Fitting a Minibinder to a Ciona Glutathione Transferase

The site on this glutathione transferase from Ciona intestinalis posed a problem of mixed chemistry. Oily and aromatic side chains lay among charged ones, and a binder had to cover the former without leaving the latter buried and unpaired. Every structure and binding effect described here was computed, not measured.

Target sequence: MGENDTERALVDMYTEGIMDMSNVGLAYPFKPDKAQFWSENKEKLGTKYFSVYENILQTTNNGHLVGNKQTMADVLLFESFVHYLHIDKDVLNNYPNLQKFMASQKEIPWVQKFLQPGSNRKPFPDEKYVAMVAEIFFS

Starting binder, 74 residues: KKKKLKKIRKIMKSFYKKFYGYLFNFLEEYYLEKIEESEDDEEQDELLDELEEFLERYQKKHNKIIKKEIKELQ

Modelled complex:
């Protein structure tokens, strides 16, 4: 949540872009050849999306996309990269401000707690998840 | 406050049934924490409205993408 109308508009705009970026991750667990799919999309993710958020974070220089507090845009960006880093540990190697963003978000107390074993955190989407989704949509 | 926290879990569960938490796991926790921290009933309602608005905006698009991926597995 932003603190004024300008910040709310930025949060809305960045959220739309982050959700577009996250569609690659949404599709990933369903792909029959996940390694090929990832290799075909990794560079496009970087040039189309990562570079945009890298530049925004360089400009704000405070670990947040908008204003000086965590917003839903930060949370969505963080969540998407937790998934992408699970797929490819090197995905952010060329993006130092995104690396710094990930580290700074992990300093937030609820994030630290949620990342610990025993939290309500769900596993990354796997074949069990795919089977469950197929049952829901075709049952 | 307790009622509103239960409402978030109900909303997330019904969006994609059991798999919704796989999509917005950190976002759900963020709103639970924000409502837990809030002492203002109106602020808590605003947080619920924010989450509901987000989910409504993206539900149709996500369902379309997931249906496409599932059909391609056939």
């Amino acid at each position: 949540m932003g603190e004024n109308d300008t910040e709310r508009a930025l949060v809305d705009m960045y959220t739309e872009g982050i959700m577009d970026m996250s569609n690659v991750g949404l599709a990933y667990p369903f792909k029959p050849d996940k390694a090929q799919f990832w290799s075909e999309n990794k560079e496009k993710l970087g040039t189309k999306y990562f570079s945009v958020y890298e530049n925004i974070l360089q400009t704000t220089n405070n670990g947040h996309l908008v204003g000086n507090k965590q917003t839903m845009a930060d949370v969505l960006l963080f969540e998407s990269f937790v998934h992408y880093l699970h797929i490819d540990k090197d995905v952010l190697n060329n993006y130092p401000n995104l690396q710094k963003f990930m580290a700074s978000q992990k300093e937030i107390p609820w994030v630290q707690k949620f990342l610990q074993p025993g939290s309500n955190r769900k596993p990354f989407p796997d074949e069990k998840y795919v089977a469950m989704v197929a049952e829901i949509f075709f049952s | 406050k307790k009622k509103k926290l239960k409402k978030i879990r109900k909303i997330m569960k019904s969006f994609y049934k059991k798999f919704y938490g796989y999509l917005f796991n950190f976002l759900e926790e963020y709103y639970l924490e924000k409502i837990e921290e809030s002492e203002d009933d109106e602020e808590q309602d605003e947080l619920l409205d924010e989450l509901e608005e987000f989910l409504e905006r993206y539900q149709k698009k996500h369902n379309k993408i997931i249906k496409k991926e599932i059909k391609e597995l056939q």

Each round mutated the binder and compared the result with the reference, the best design so far. Mutated positions always belong to the binder, and the partners they touch belong to the target.

Round 1 introduced F19N, Y20G and I70M. F19 had rested on the target's Y129, M132, V133, I136 and F137, Y20 had no steady partner, and I70 lay against F30, V133, A134 and F138. Computed binding went up, and this design became the reference. N19 and G20 only grazed the target, while M70 added F137. Shedding two bulky rings may have let the neighboring binder loop settle differently.

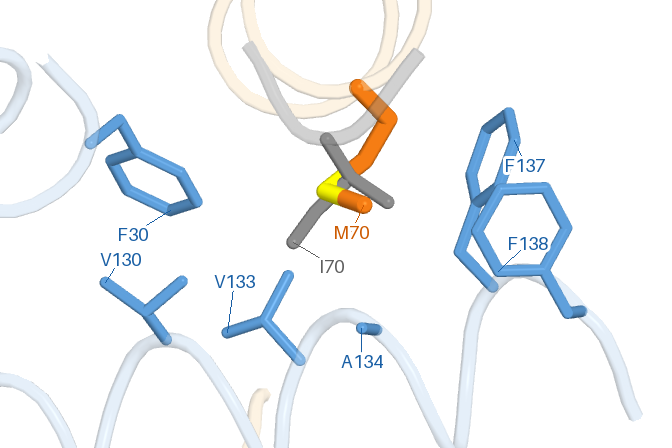
I70M near the target's F30, V133, F137 and F138, with the old side chain gray, the new one orange and target residues blue. The close-ups each come from a single predicted structure, whose polar contacts are dashed; the discussion ignores those that don't recur across predictions.

Round 2 tried K18L, Y22Q and I65V. K18 had brushed the target's I136, Y22 leaned on K122, and I65 met N23. Computed binding went down. L18 remained peripheral, Q22 shifted to Y129, and V65 added L26. Losing the broad ring at position 22 was one possible cost.

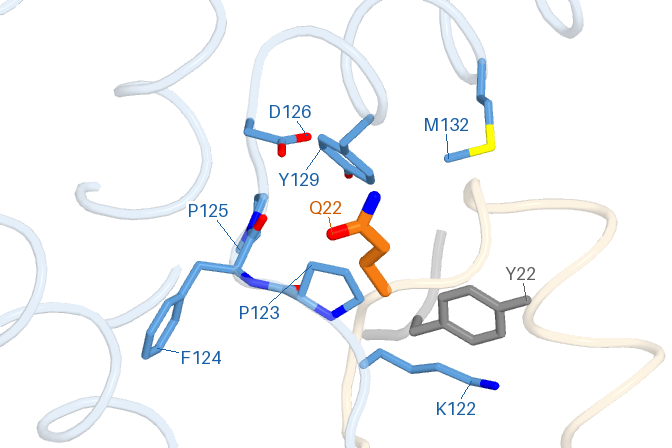
Y22Q beside the target's K122, Y129 and M132.

Round 3 combined N19D, Y31L and E69Q. N19 and Y31 had made only glancing contacts, whereas E69 formed a salt bridge with the target's K31. Computed binding fell sharply. Q69 offered K31 only a hydrogen bond, L31 had no steady partner, and D19 sat near Y129, V133 and I136. Removing a paired charge while placing another beside nonpolar surface could have hurt twice.

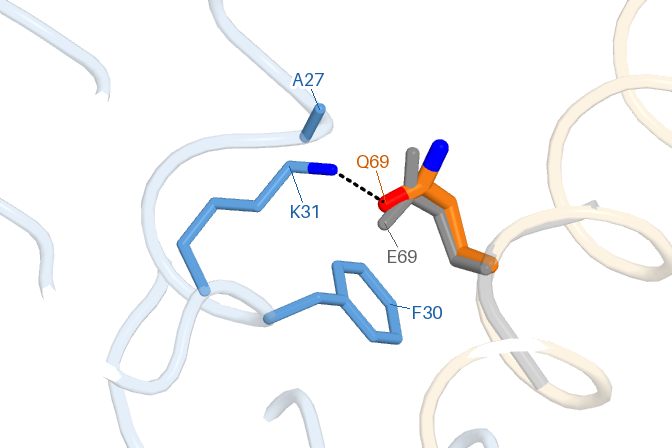
E69Q with the target's A27, F30 and K31.

In round 4 the mutations were Y22R, F26M and Y30I. Y22 had touched the target's K122, and F26 filled a pocket formed by F78, E79, W110, F114, L115 and R121. Y30 covered T71, M72, V75 and W110 and hydrogen-bonded to the backbone of Q70. Computed binding dropped steeply. R22 hardly reached K122, M26 gained V111 but lost W110, L115 and R121, and I30 kept only W110. The smaller side chains probably left this hydrophobic region underfilled.

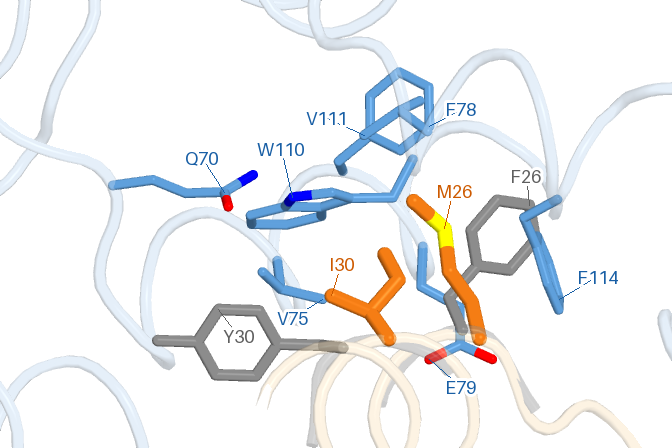
F26M and Y30I among the target's Q70, V75, F78, W110 and F114.

Round 5 brought N25E, I66L and E72K. N25 had lain against the target's F114, R121 and K122, hydrogen-bonding to E79 and the K122 backbone. I66 touched F30 and V133, and E72 paired with K31. Computed binding went down. E25 kept its contacts and L66 added L26 and F137, but K72 faced the positive K31, suggesting that repulsion contributed.

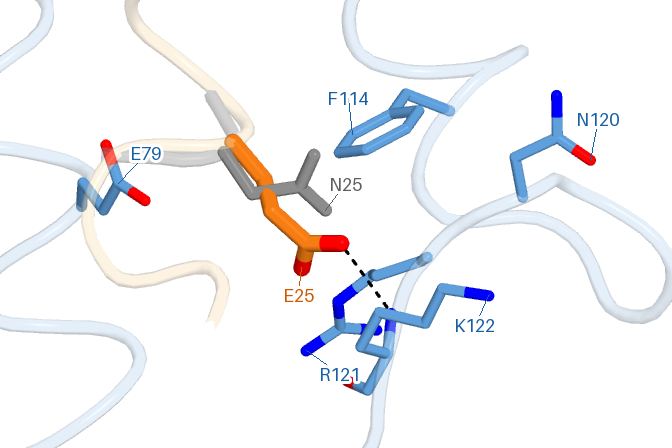
N25E near the target's E79, F114, R121 and K122.

Round 6 tested K18L, N25D and E33N. K18 had skimmed the target's I136, N25 linked E79 and K122, and E33 rested on W110. The result was a decline in computed binding. L18 lost contact and N33 stayed on W110. D25 put a negative charge close to E79, and the backbone hydrogen bond from the binder's L27 to E79 disappeared. This spot seemed poorly suited to an acid.

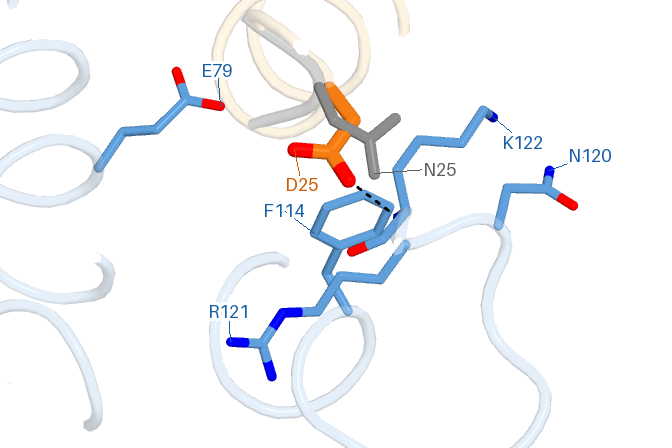
N25D with the target's E79, R121 and K122.

Round 7 made L27H, E69K and E72Y. L27 had covered the target's M72, V75 and L76 and bonded to E79 through its backbone, while both glutamates paired with K31. Computed binding went far down. H27 retained only M72, K69 only A27, and Y72 nothing steady. Losing both an oily contact and the salt bridges plausibly explained the size of the fall.

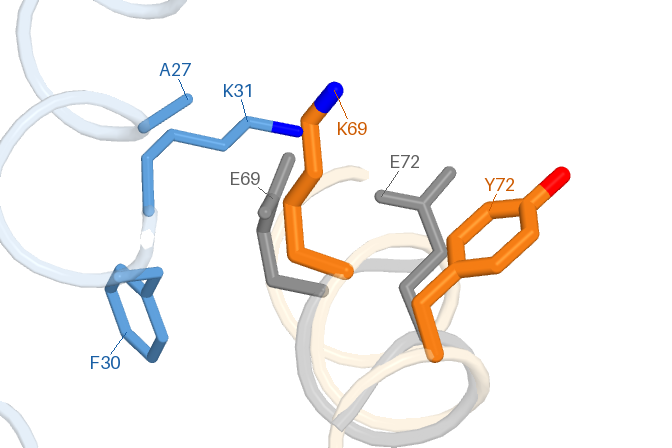
E69K and E72Y near the target's A27, F30 and K31.

Round 8 carried F26Y, H62L and E72Q. F26 had occupied its pocket, H62 hydrogen-bonded to the target's Y129, and E72 paired with K31. Computed binding held about level, so the reference stayed. Y26 exchanged W110 for V82, L62 met L26, and Q72 hydrogen-bonded to K31. The pocket apparently accepted another ring, and the charge at 72 seemed dispensable with the binder's E69 still present.

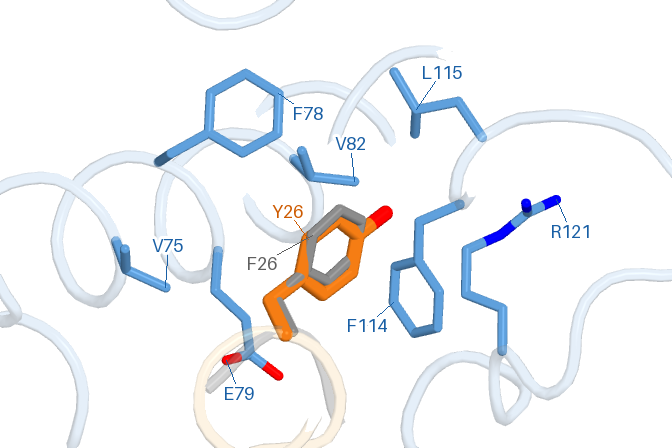
F26Y among the target's F78, E79, V82, F114 and L115.

G21D, I65Q and Q74M followed in round 9. G21 had grazed the target's Y129 and M132, I65 touched N23, and Q74 lay on F138. Computed binding was essentially unchanged. D21 formed a salt bridge with K122, Q65 made only faint contacts, and M74 stayed on F138. An exposed salt bridge may repay little more than the cost of displacing water.

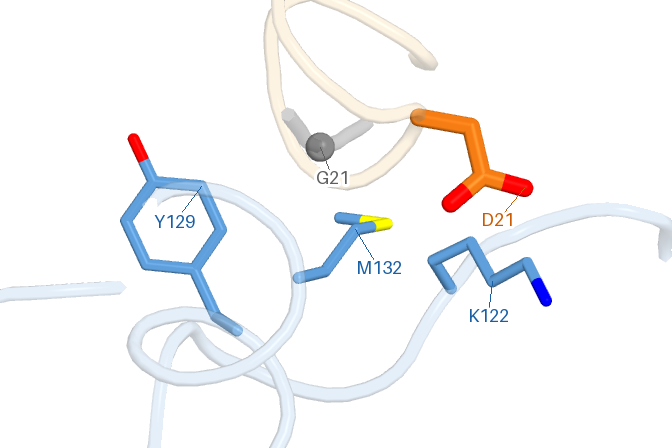
G21D near the target's K122, Y129 and M132.

Round 10 involved Y22D, F54W and Q74I. Y22 had met the target's K122, F54 covered T15, M19, M72 and L76, and Q74 touched F138. Computed binding slipped below the reference. D22 and I74 kept their partners, while the larger W54 lost T15. These small contact changes did not clearly explain the outcome.

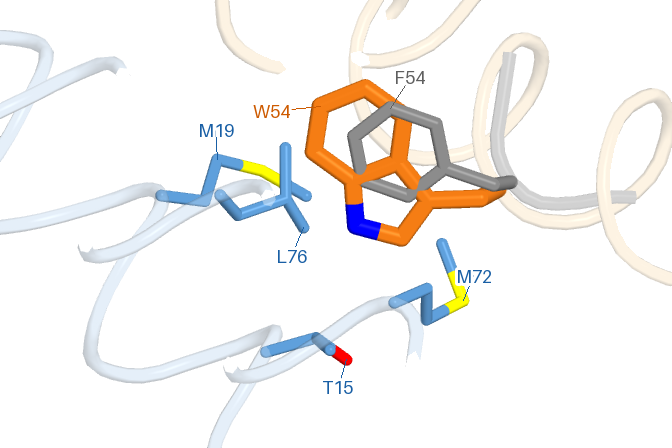
F54W against the target's T15, M19, M72 and L76.

Round 11 substituted K17V, F26K and Y31V. K17 and Y31 had brushed the target's I136 and M72, respectively, while F26 sat in the pocket. A large fall in computed binding followed. V17 remained marginal, V31 lost contact, and K26 reached V82 but gave up W110, L115 and R121. A flexible, charged chain was probably a poor replacement for a buried ring.

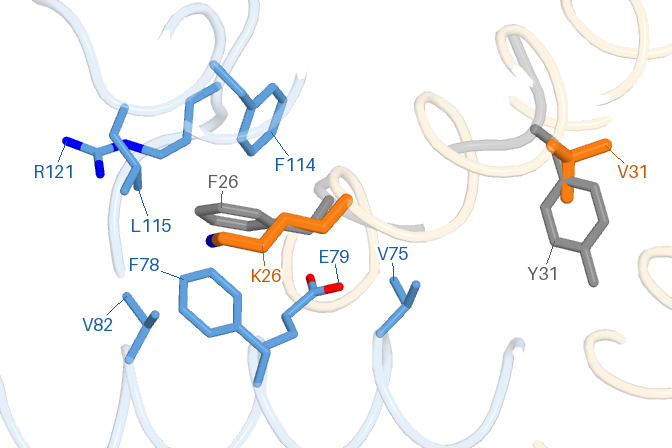
F26K and Y31V, with the target's F78, E79, V82 and F114.

Round 12 examined L23G, Y58Q and I66L. L23 had touched the target's Y129, Y58 lay on M19 and hydrogen-bonded to N23, and I66 met F30 and V133. Computed binding scarcely moved. G23 merely skimmed E79 and Q58 kept only M19, while L66 again added L26 and F137. Either these positions were tolerant or gains offset losses.

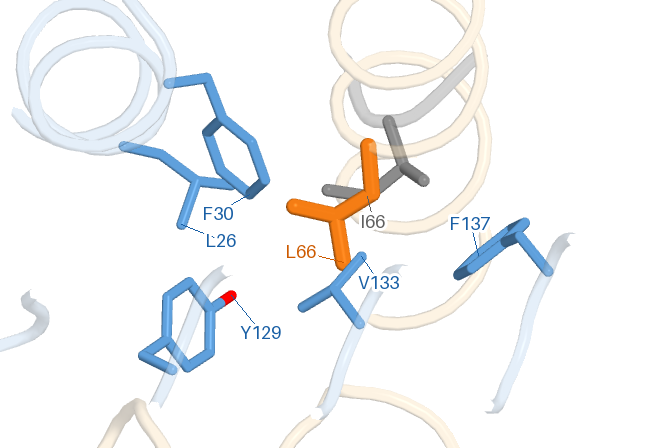
I66L among the target's L26, F30, V133 and F137.

Round 13 applied K17F, F26R and E29F. K17 had grazed the target's I136, F26 filled the pocket, and E29 lay across W110 and F114. Computed binding went down heavily. F17 and F29 kept the same partners. R26 formed a salt bridge with E79, but the binder's backbone hydrogen bonds to E79 from positions 25 to 27 vanished. Charge pairing apparently could not replace the ring and those bonds.

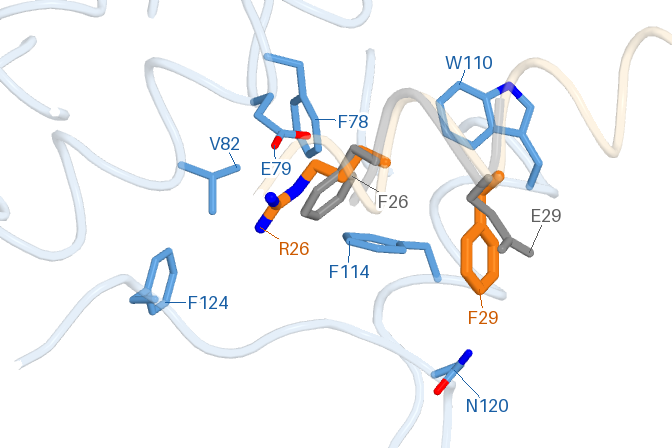
F26R and E29F near the target's F78, E79, W110 and F114.

Round 14 consisted of N19E, G21A and N25T. N19 and G21 had lightly touched the target around Y129, and N25 bonded to E79 and K122. Computed binding decreased. E19 stayed marginal and A21 settled on Y129, while T25 lost R121 and the hydrogen bond to the K122 backbone. Asparagine may have offered the right reach without an unwanted charge.

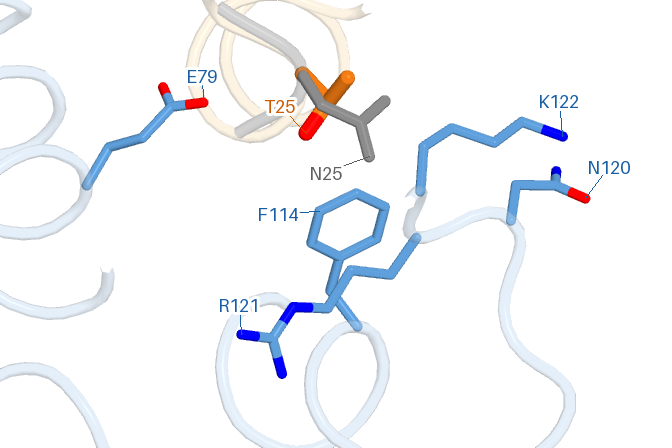
N25T beside the target's E79, F114, R121 and K122.

Round 15 used N19F, G20Y and Y22F, restoring two starting residues. N19 and G20 had skimmed the target's Y129, V133 and I136, and Y22 touched K122. Computed binding went down. F19 did not recover its original close fit, Y20 met M132, and F22 moved to L26, H83, P125 and Y129. Together with round 1, this suggested that small residues suited positions 19 and 20, though neither round isolated them.

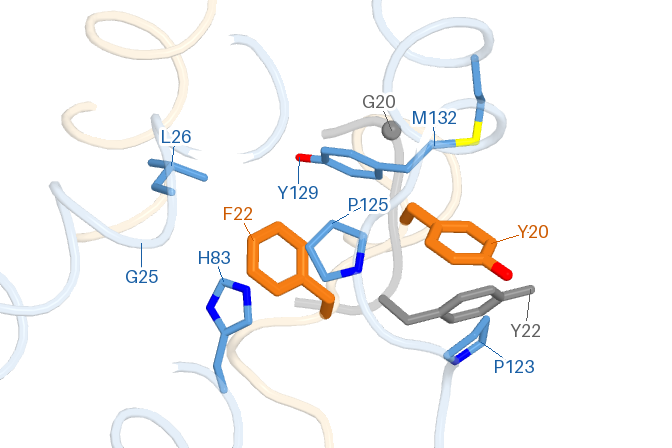
Y22F and G20Y near the target's L26, H83, P125, Y129 and M132.

Round 16 changed L23R, E33M and F54V. L23 had rested on the target's Y129, E33 on W110, and F54 on T15, M19, M72 and L76. Computed binding stayed much the same. R23 hydrogen-bonded to S22, N23 and the M19 backbone, M33 kept W110, and V54 retained only M72. The new bonds may have compensated for the lost hydrophobic cover.

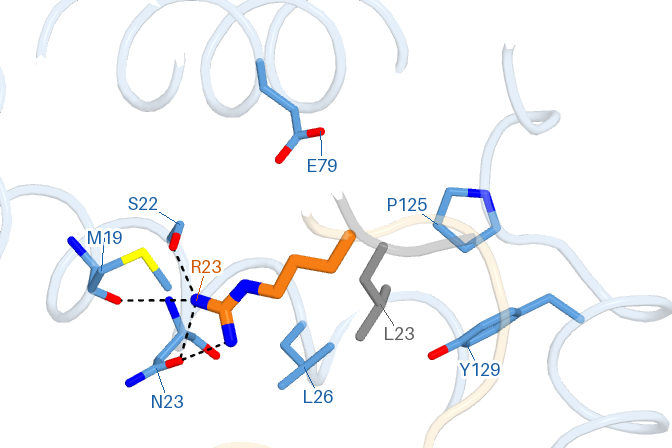
L23R with the target's M19, S22, N23 and Y129.

Round 17 introduced Y16W, K61R and M70A. Y16 had no steady partner, K61 paired with the target's E16 and D20, and M70 touched F30, V133, A134, F137 and F138. Computed binding went up, making this the new reference. W16 brushed I136, R61 kept E16, and A70 touched only F30. The binder's Y22 added P123 and P125, and its N19 backbone bonded to Y129. Less bulk at 70 may have let the binder reseat, but no single mutation could be credited.

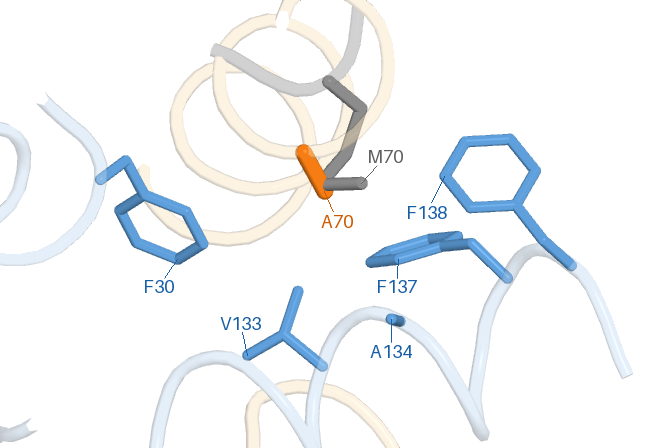
M70A beside the target's F30, V133, F137 and F138.

The round 17 design was the best overall, with computed binding far above the start and a confidently predicted interface. It carried F19N and Y20G from round 1, plus Y16W, K61R and alanine in place of the original I70.

Final binder: KKKKLKKIRKIMKSFWKKNGGYLFNFLEEYYLEKIEESEDDEEQDELLDELEEFLERYQKRHNKIIKKEAKELQ

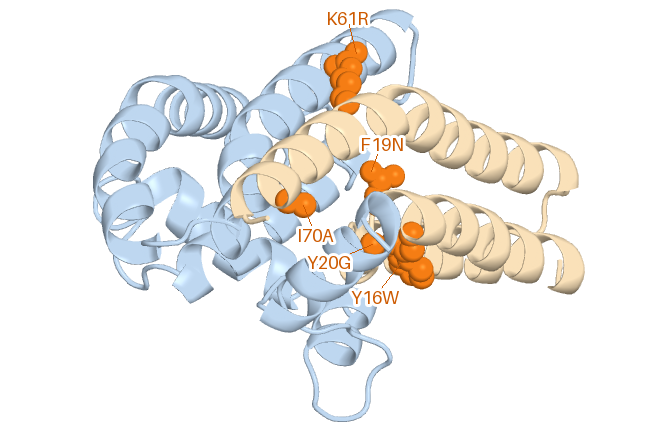
The final complex, with the target pale blue, the binder pale orange and side chains that differ from the start as orange spheres.

Although mutations were always tested in groups, the predictions favored a consistent pattern. The binder's core contacts wanted an aromatic ring at 26 for the target's F78 and F114 pocket, leucine at 27 for M72, V75 and L76, and tyrosine at 30 to reach Q70 and W110. Its backbone from 24 to 27 supplied hydrogen bonds to the target's E79. Around this core, the predictions favored Y22, a neutral N25, an acid at 69 facing the target's K31, and small residues at 19, 20 and 70. They disfavored positive charges at 26 or opposite the target's K31, and acids at 19 or 25. Extra contacts alone did not reliably raise computed binding.